Substitutions in a nanobody designed against a DNA-binding response regulator

Target, a DNA-binding response regulator from Nocardioidaceae: MISVLLADGHDVVRVGVRTVLQPEPDIEVVGEARTAAEARPLIATLRPDVLILDAHLPDSSGVALCREALAIKSDIRCMILATDADDEVMSQAIMAGAAGYVLKQIEATSLVSGVRLVASGHTLFDPEAAAKVVHNVEERRRMHEVVAELTPQQRRILVLLAEGISNRQIADRLVLAEKTVKNHITGLLAKLGVSHRTQAALMASQLLEDGVVPRPAPPADDTRQVKGPGPNGGPVPPHPRGPAPSRASNRSR

Starting nanobody (VHH): EVQLVESGGGLVQPGGSLTLSCAASGFTVSTYVMAWYRQAPGKKRELVAGIYSSGRTFYMDSVKGRFTISRDNAKNSVYLQMNSLRAEDTAVYYCAAVNPTELGEFYWGQGTLVTVSS

Backbone model:
Amino acid sequence: MISVLLADGHDVVRVGVRTVLQPEPDIEVVGEARTAAEARPLIATLRPDVLILDAHLPDSSGVALCREALAIKSDIRCMILATDADDEVMSQAIMAGAAGYVLKQIEATSLVSGVRLVASGHTLFDPEAAAKVVHNVEERRRMHEVVAELTPQQRRILVLLAEGISNRQIADRLVLAEKTVKNHITGLLAKLGVSHRTQAALMASQLLEDGVVPRPAPPADDTRQVKGPGPNGGPVPPHPRGPAPSRASNRSR
Amino acid sequence: EVQLVESGGGLVQPGGSLTLSCAASGFTVSTYVMAWYRQAPGKKRELVAGIYSSGRTFYMDSVKGRFTISRDNAKNSVYLQMNSLRAEDTAVYYCAAVNPTELGEFYWGQGTLVTVSS
Repeated sequence: MISVLLADGHDVVRVGVRTVLQPEPDIEVVGEARTAAEARPLIATLRPDVLILDAHLPDSSGVALCREALAIKSDIRCMILATDADDEVMSQAIMAGAAGYVLKQIEATSLVSGVRLVASGHTLFDPEAAAKVVHNVEERRRMHEVVAELTPQQRRILVLLAEGISNRQIADRLVLAEKTVKNHITGLLAKLGVSHRTQAALMASQLLEDGVVPRPAPPADDTRQVKGPGPNGGPVPPHPRGPAPSRASNRSR
Repeated sequence: EVQLVESGGGLVQPGGSLTLSCAASGFTVSTYVMAWYRQAPGKKRELVAGIYSSGRTFYMDSVKGRFTISRDNAKNSVYLQMNSLRAEDTAVYYCAAVNPTELGEFYWGQGTLVTVSS
């Protein structure tokens, strides 16, 4: 028996999904919600196996609700229903831990089989888009692990490499011998899995932009203190295309 | 009018057993999701166990194997059989009902106190 909770602002969609699922002997719709605010207490109380939710709820995104649902019940399976294919929303859904992203135009038999597949542990995403997201998630996880293994001195050097300055300039800033800086860089390159400092400098720039490595505060300069230049967005920032990070992704996982 | 009335609470020794009852009126228990919650002093109300309209039951890990939820449709009532009681089970126990076809309305009883102590 698969318990299902529906969260969608459109009455017709909820009636349609219920009508399709209700005849199935192994599926039970245990509740409905119009908004994320209504869904949250129902998720906590009813603890459904599968949460079917609209990509766009009146008060929140379906991706945000998916993250919250997983924080309440870590084994809940979220299926996001969308009106249109949207690679950015699908990428966000995968990053949030959703079990599927499905178009509302699907046939009734496909919805039923989708619920069964998701409940059994399968995912429902476009394979090409999912492969790209999995690769990006794995790279970000790998980079977090690498950065966690750096010594404090290696982290300082990593940040300075992003500025494109020489070993002597790094040595001057850190008050170290140039040979000592060279030895730290050699160890840093090995940990990063790269063979050239130019590769490390590019990687460092990306890690700073993604917020994996915090930017050092600038020297006391009054023109910069009014704006909070802190890390871009939440705990795990999105791709470098913009400053809008996936704000709940680390917490949901 | 929807009403839920809990009964059966009391003082019990550790390792003992107790049966809570929830008598429902104003609706049919078999068409709702019925659940038991509890609230220990100074803590938030927490889910204990539930029964879907299908009859499928679910339990929080802390009570799984010790507590059993059941339903008697003829008496329009829900029960919580509590075995192997521990001091941490001391709380006010509440019956709750949710209509799965009406947008998440919750109904609550007034609660019954269970005290587990020597």

The site on the target combines strand residues (S3, E28, V29, G31 to A33), helix residues (R14, R18, E38, P41, L42, A44 to L46) and loop residues (M1, V30, R34, R47, P48). Each chain is numbered sequentially, without an antibody numbering scheme.

All structures and binding effects here come from computed models of the complex, and none was measured. Each variant is made from the baseline, the best design so far, and compared with it. Substitutions are always in the nanobody.

1. Q: What does R56->N + F58->Y, in CDR2, do to the starting design?

A: The modelled interface improves greatly. The starting nanobody has no reliable placement on the target, whereas now N56 hydrogen-bonds to target E28, and Y58 lies against target T45, L46 and R47 while hydrogen-bonding to the T45 backbone. Tyrosine supplies a hydroxyl that phenylalanine lacks, and compact asparagine may fit better than arginine, but their contributions cannot be separated. This variant becomes the baseline.

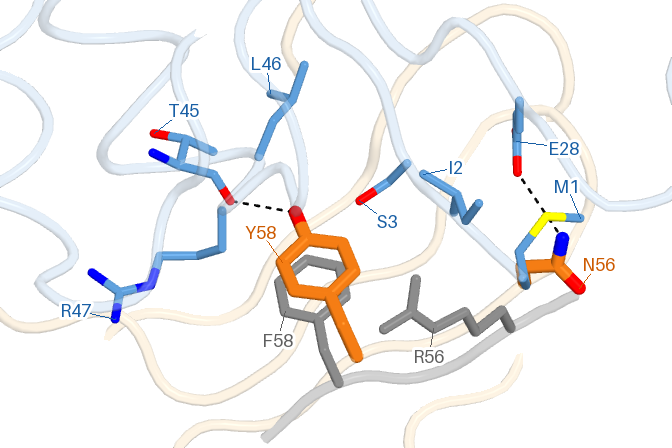
R56->N + F58->Y, with old side chains in gray, new ones in orange and target residues, including E28, T45, L46 and R47, in blue. Throughout, dashed lines are the polar contacts of just the one model drawn; a bond that most other predictions lack is treated as absent in the text.

2. Q: How does A35->Y + P100->H, spanning CDR1 and CDR3, fare?

A: The pair is predicted to weaken binding severely. In the baseline, A35 just grazes target T45, and P100 shares a main-chain hydrogen bond with target E32. The variant cannot be placed with confidence. Two larger side chains may crowd the interface, and losing proline may loosen CDR3, but either substitution could be responsible.

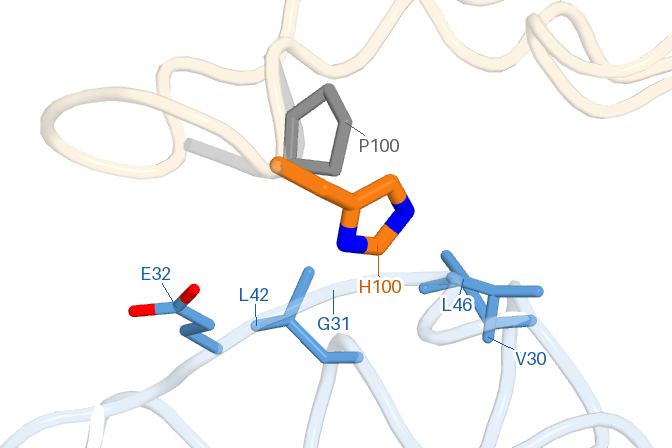
P100->H, overlaid on the baseline pose, near target V30, G31 and E32.

3. Q: What follows from Y52->M in CDR2?

A: By the model, this variant is far less likely to bind. Y52 rests against target S3, E28, V30 and L46 and hydrogen-bonds to the L46 backbone. Methionine offers neither a flat ring nor a hydroxyl, which may be why no dependable complex emerges.

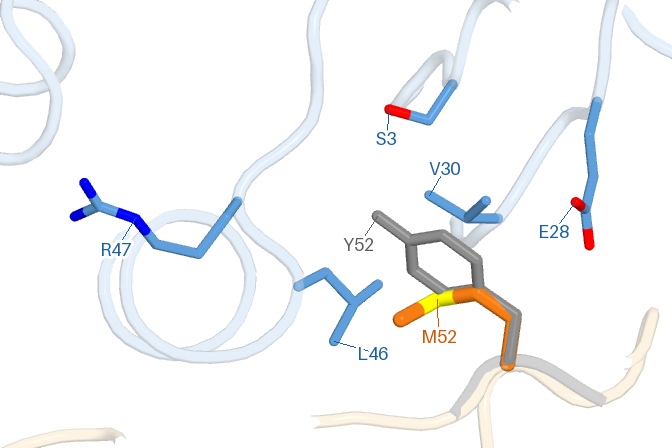
Y52->M, overlaid on the baseline pose, with target S3, E28, V30 and L46.

4. Q: What is the effect of V98->R in CDR3?

A: The modelled interface deteriorates sharply. V98 sits against target T45, while the arginine variant finds no convincing position. A long, charged side chain is probably hard to accommodate beside the nonpolar target residues L42 and L46.

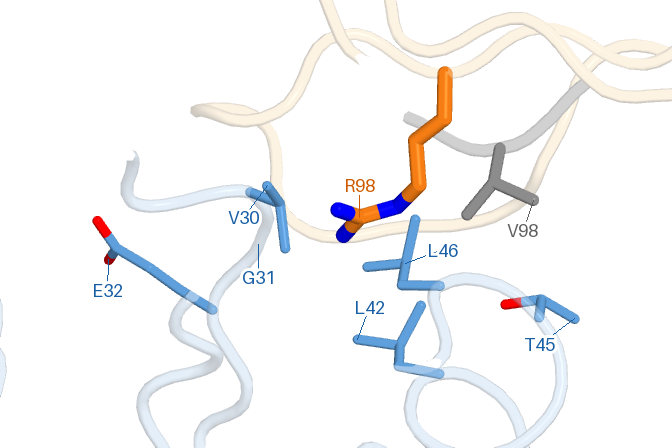
V98->R with target L42, T45 and L46.

5. Q: How does S54->P in CDR2 compare with the baseline?

A: It is expected to be a much weaker binder. S54 hydrogen-bonds to target E28, and with proline the nanobody's placement becomes uncertain. Proline has neither a hydroxyl nor a backbone NH to offer a carboxylate, and it may also distort the loop.

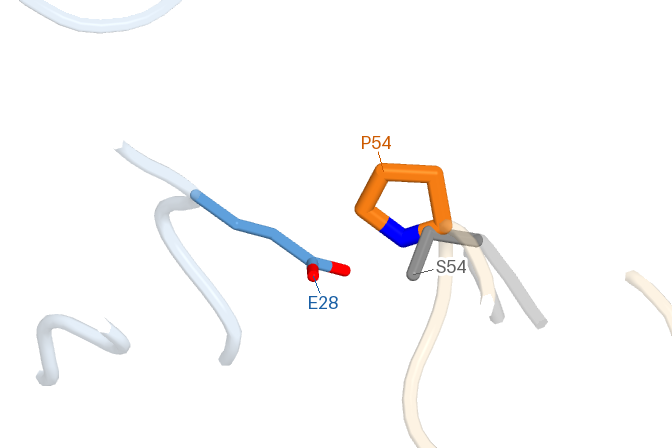
S54->P, overlaid on the baseline pose, beside target E28.

6. Q: What about S54->T at the same position?

A: This too is predicted to diminish binding greatly, and it yields no trustworthy complex. Threonine could in principle keep serine's hydrogen bond to target E28, so a hydroxyl alone seems insufficient. The extra methyl group may crowd the contact or disfavor the loop's shape.

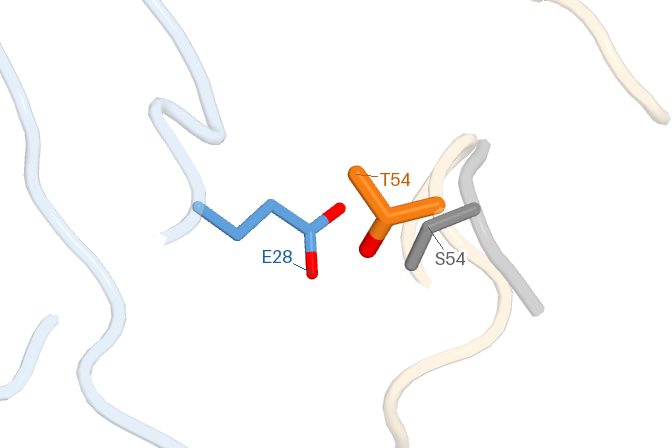
S54->T, overlaid on the baseline pose, beside target E28.

7. Q: What happens with S54->I + V98->I?

A: The model makes binding far less likely. The baseline has S54 bonded to target E28 and V98 against target T45, but the variant's contacts cannot be assigned reliably. Isoleucine at 54 is branched like threonine and has no hydroxyl, consistent with a need for serine there. The effect of V98->I alone remains unknown.

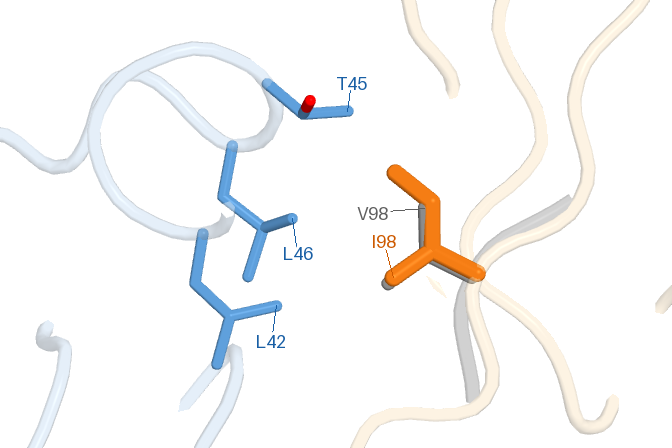
V98->I, overlaid on the baseline pose, with target L42, T45 and L46.

8. Q: Where does N56->Y + Y58->Q leave the design?

A: Predicted binding weakens greatly. The substitutions replace the asparagine bonded to target E28 and the ring lying along target T45, L46 and R47, and no credible arrangement remains. Glutamine probably cannot cover that surface as tyrosine does, though added bulk at 56 could also be the cause.

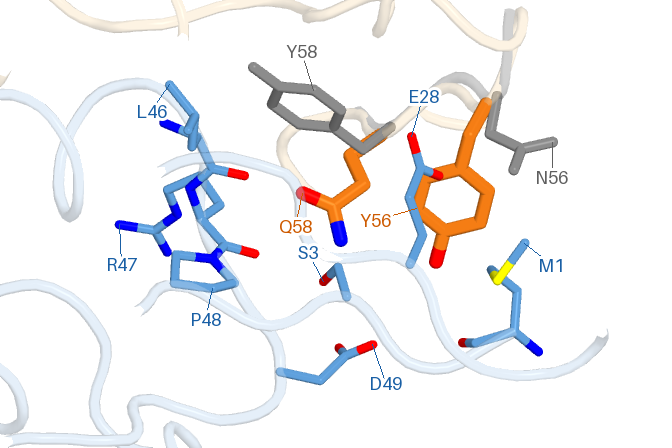
N56->Y + Y58->Q, overlaid on the baseline pose, with target M1, E28, L46 and R47.

9. Q: What is the effect of F106->I in CDR3?

A: It is predicted to boost binding greatly. F106 contacts target P41 and T45, and I106 reaches L42 as well, suggesting that a smaller, branched side chain fits this helix better.

The nanobody also shifts. Y52 gains hydrogen bonds to target S3 and the R47 backbone, and the S54 backbone gains one to target E28. In exchange, Y52 stops packing against target L46, and the hydrogen bonds from N56 to target E28 and from P100 to target E32 disappear. The benefit may therefore be spread across the interface. This variant becomes the baseline.

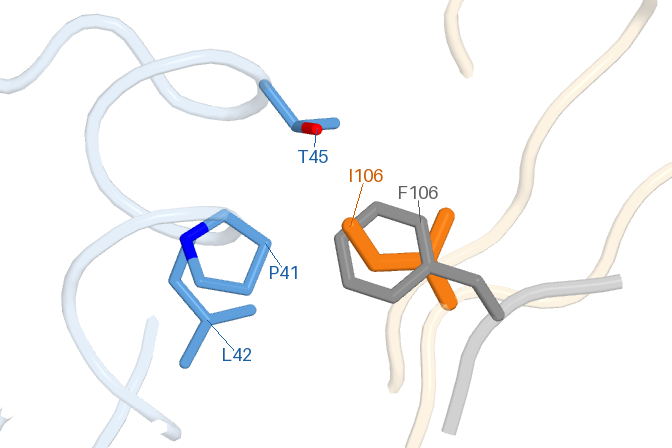
F106->I with target P41, L42 and T45.

10. Q: How does P100->Y in CDR3 fare?

A: The modelled interface deteriorates markedly. P100 now touches target V30 and accepts a backbone hydrogen bond from target R18, whereas Y100 lies against target G31 instead. The nanobody moves, and its L103 loses contact with target A33. Proline plausibly holds CDR3 in a suitable shape, which would also fit the earlier variant containing H100.

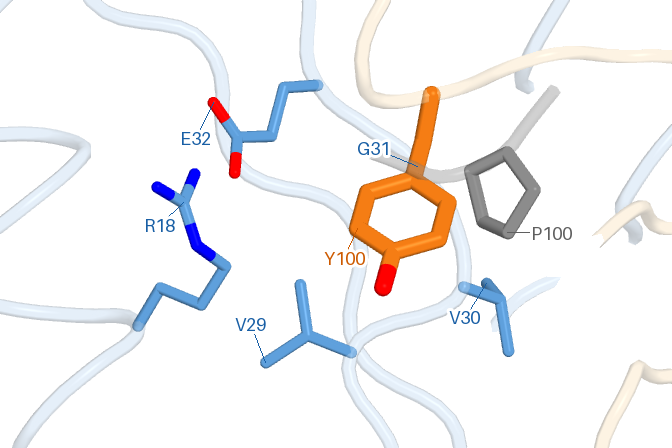
P100->Y with target R18, V30 and G31.

11. Q: What does Y58->L + L103->P, in CDR2 and CDR3, do?

A: The result is expected to be a far weaker binder. L58 loses tyrosine's hydrogen bond to the target T45 backbone and only brushes target L46 and R47. P103 keeps leucine's contacts with target R14, E32, A33 and R34. As the pose changes, Y52 loses its bonds to target S3 and R47, and P100 its bond to target R18. The baseline stays as it is.

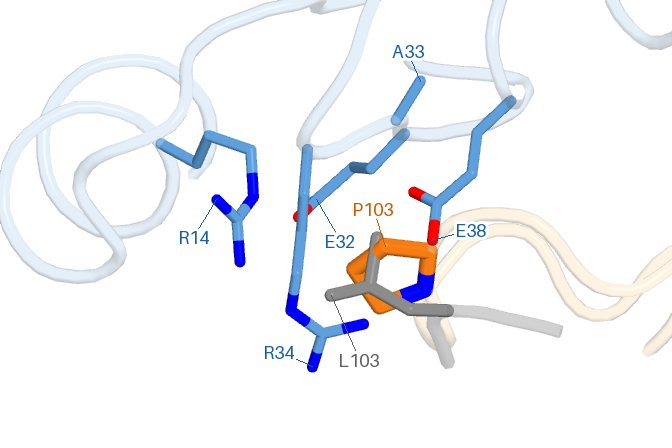
L103->P in the double variant, with target R14, E32, A33 and R34.

12. Q: What does L103->P do alone?

A: It is predicted to strengthen binding. Both side chains meet target R14, E32, A33 and R34, so the contacts do not explain the gain, although proline may stiffen the loop in a useful shape. The result points to Y58->L as the likely problem in the preceding pair. L103->P joins the baseline.

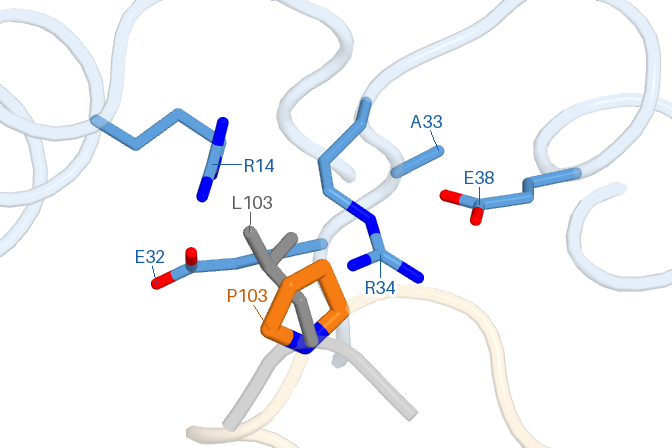
L103->P, with the previous nanobody overlaid on the new pose, beside target R14, E32, A33 and R34.

13. Q: What follows from Y52->H in CDR2?

A: Predicted binding is about the same. H52 keeps the contact with target V30 and the hydrogen bond to the target L46 backbone, but gives up tyrosine's contacts with target S3, E28 and R47. Nanobody S53 gains a hydrogen bond to target E28, while nanobody V33 parts from target V30. A polar ring may supply what methionine does not, though methionine was tried on an earlier baseline. Y52 is retained.

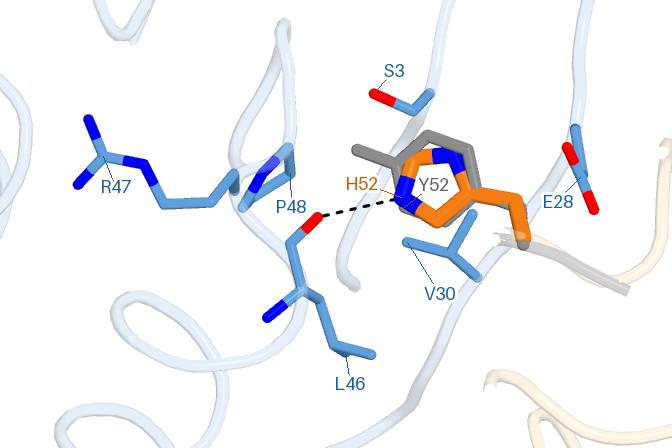
Y52->H with target S3, E28, V30, L46 and R47.

14. Q: How does I106->S in CDR3 compare with the baseline?

A: By the model, it is much less likely to bind. I106 nestles against target P41 and L42, while serine makes no consistent contact and is probably too small and polar for this patch. The nanobody shifts, separating V33 from target V30 and costing Y52 its bond to target S3 and its packing against target E28. Regained contacts (Y52 with target L46, V98 with target T45, P100 with target E32) apparently do not compensate. I106 stays.

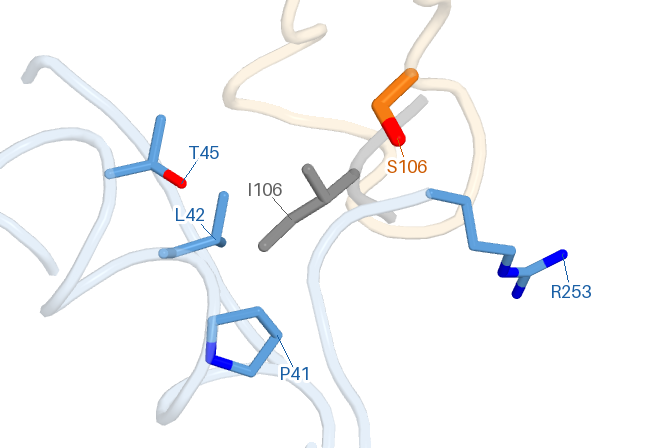
I106->S with target P41, L42 and T45.

The best design overall is variant 12, which carries R56->N + F58->Y + L103->P + F106->I. Its interface is modelled with confidence, and it is expected to be a far stronger binder than the start.

Final nanobody: EVQLVESGGGLVQPGGSLTLSCAASGFTVSTYVMAWYRQAPGKKRELVAGIYSSGNTYYMDSVKGRFTISRDNAKNSVYLQMNSLRAEDTAVYYCAAVNPTEPGEIYWGQGTLVTVSS

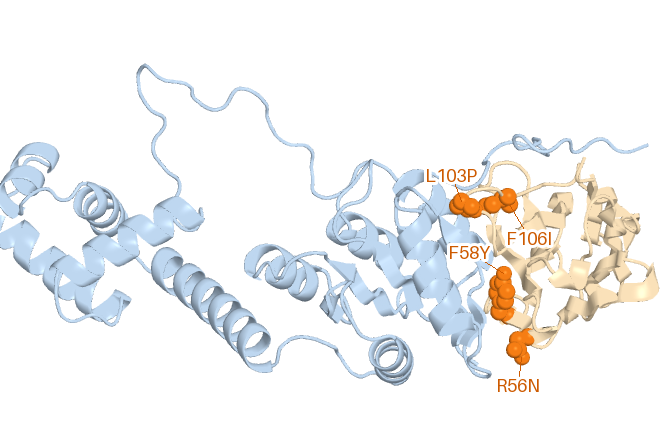
The whole final complex, with the target in pale blue, the nanobody in pale orange and side chains that differ from the start as orange spheres.

What does this target want from a binder? In CDR2, the predictions favor a hydrogen-bonding ring at 52 (tyrosine or histidine) over target V30, and serine at 54 facing target E28. They also favor tyrosine at 58 along target T45 to R47, accompanied by asparagine at 56, whose separate value is untested.

In CDR3, they favor valine at 98 against target L42 and L46, proline at 100 by target R18 and V30, and proline at 103 by target R14 and E32 to R34. Against target P41 and L42, isoleucine at 106 does better than phenylalanine or serine. The nanobody's framework also takes part, with Y37 at target T45 and L47 and M60 at target R47, though these positions were never varied.

The predictions argue against methionine at 52, even the modest change to threonine at 54, arginine at 98, tyrosine at 100, serine at 106 and, probably, losing the tyrosine ring at 58.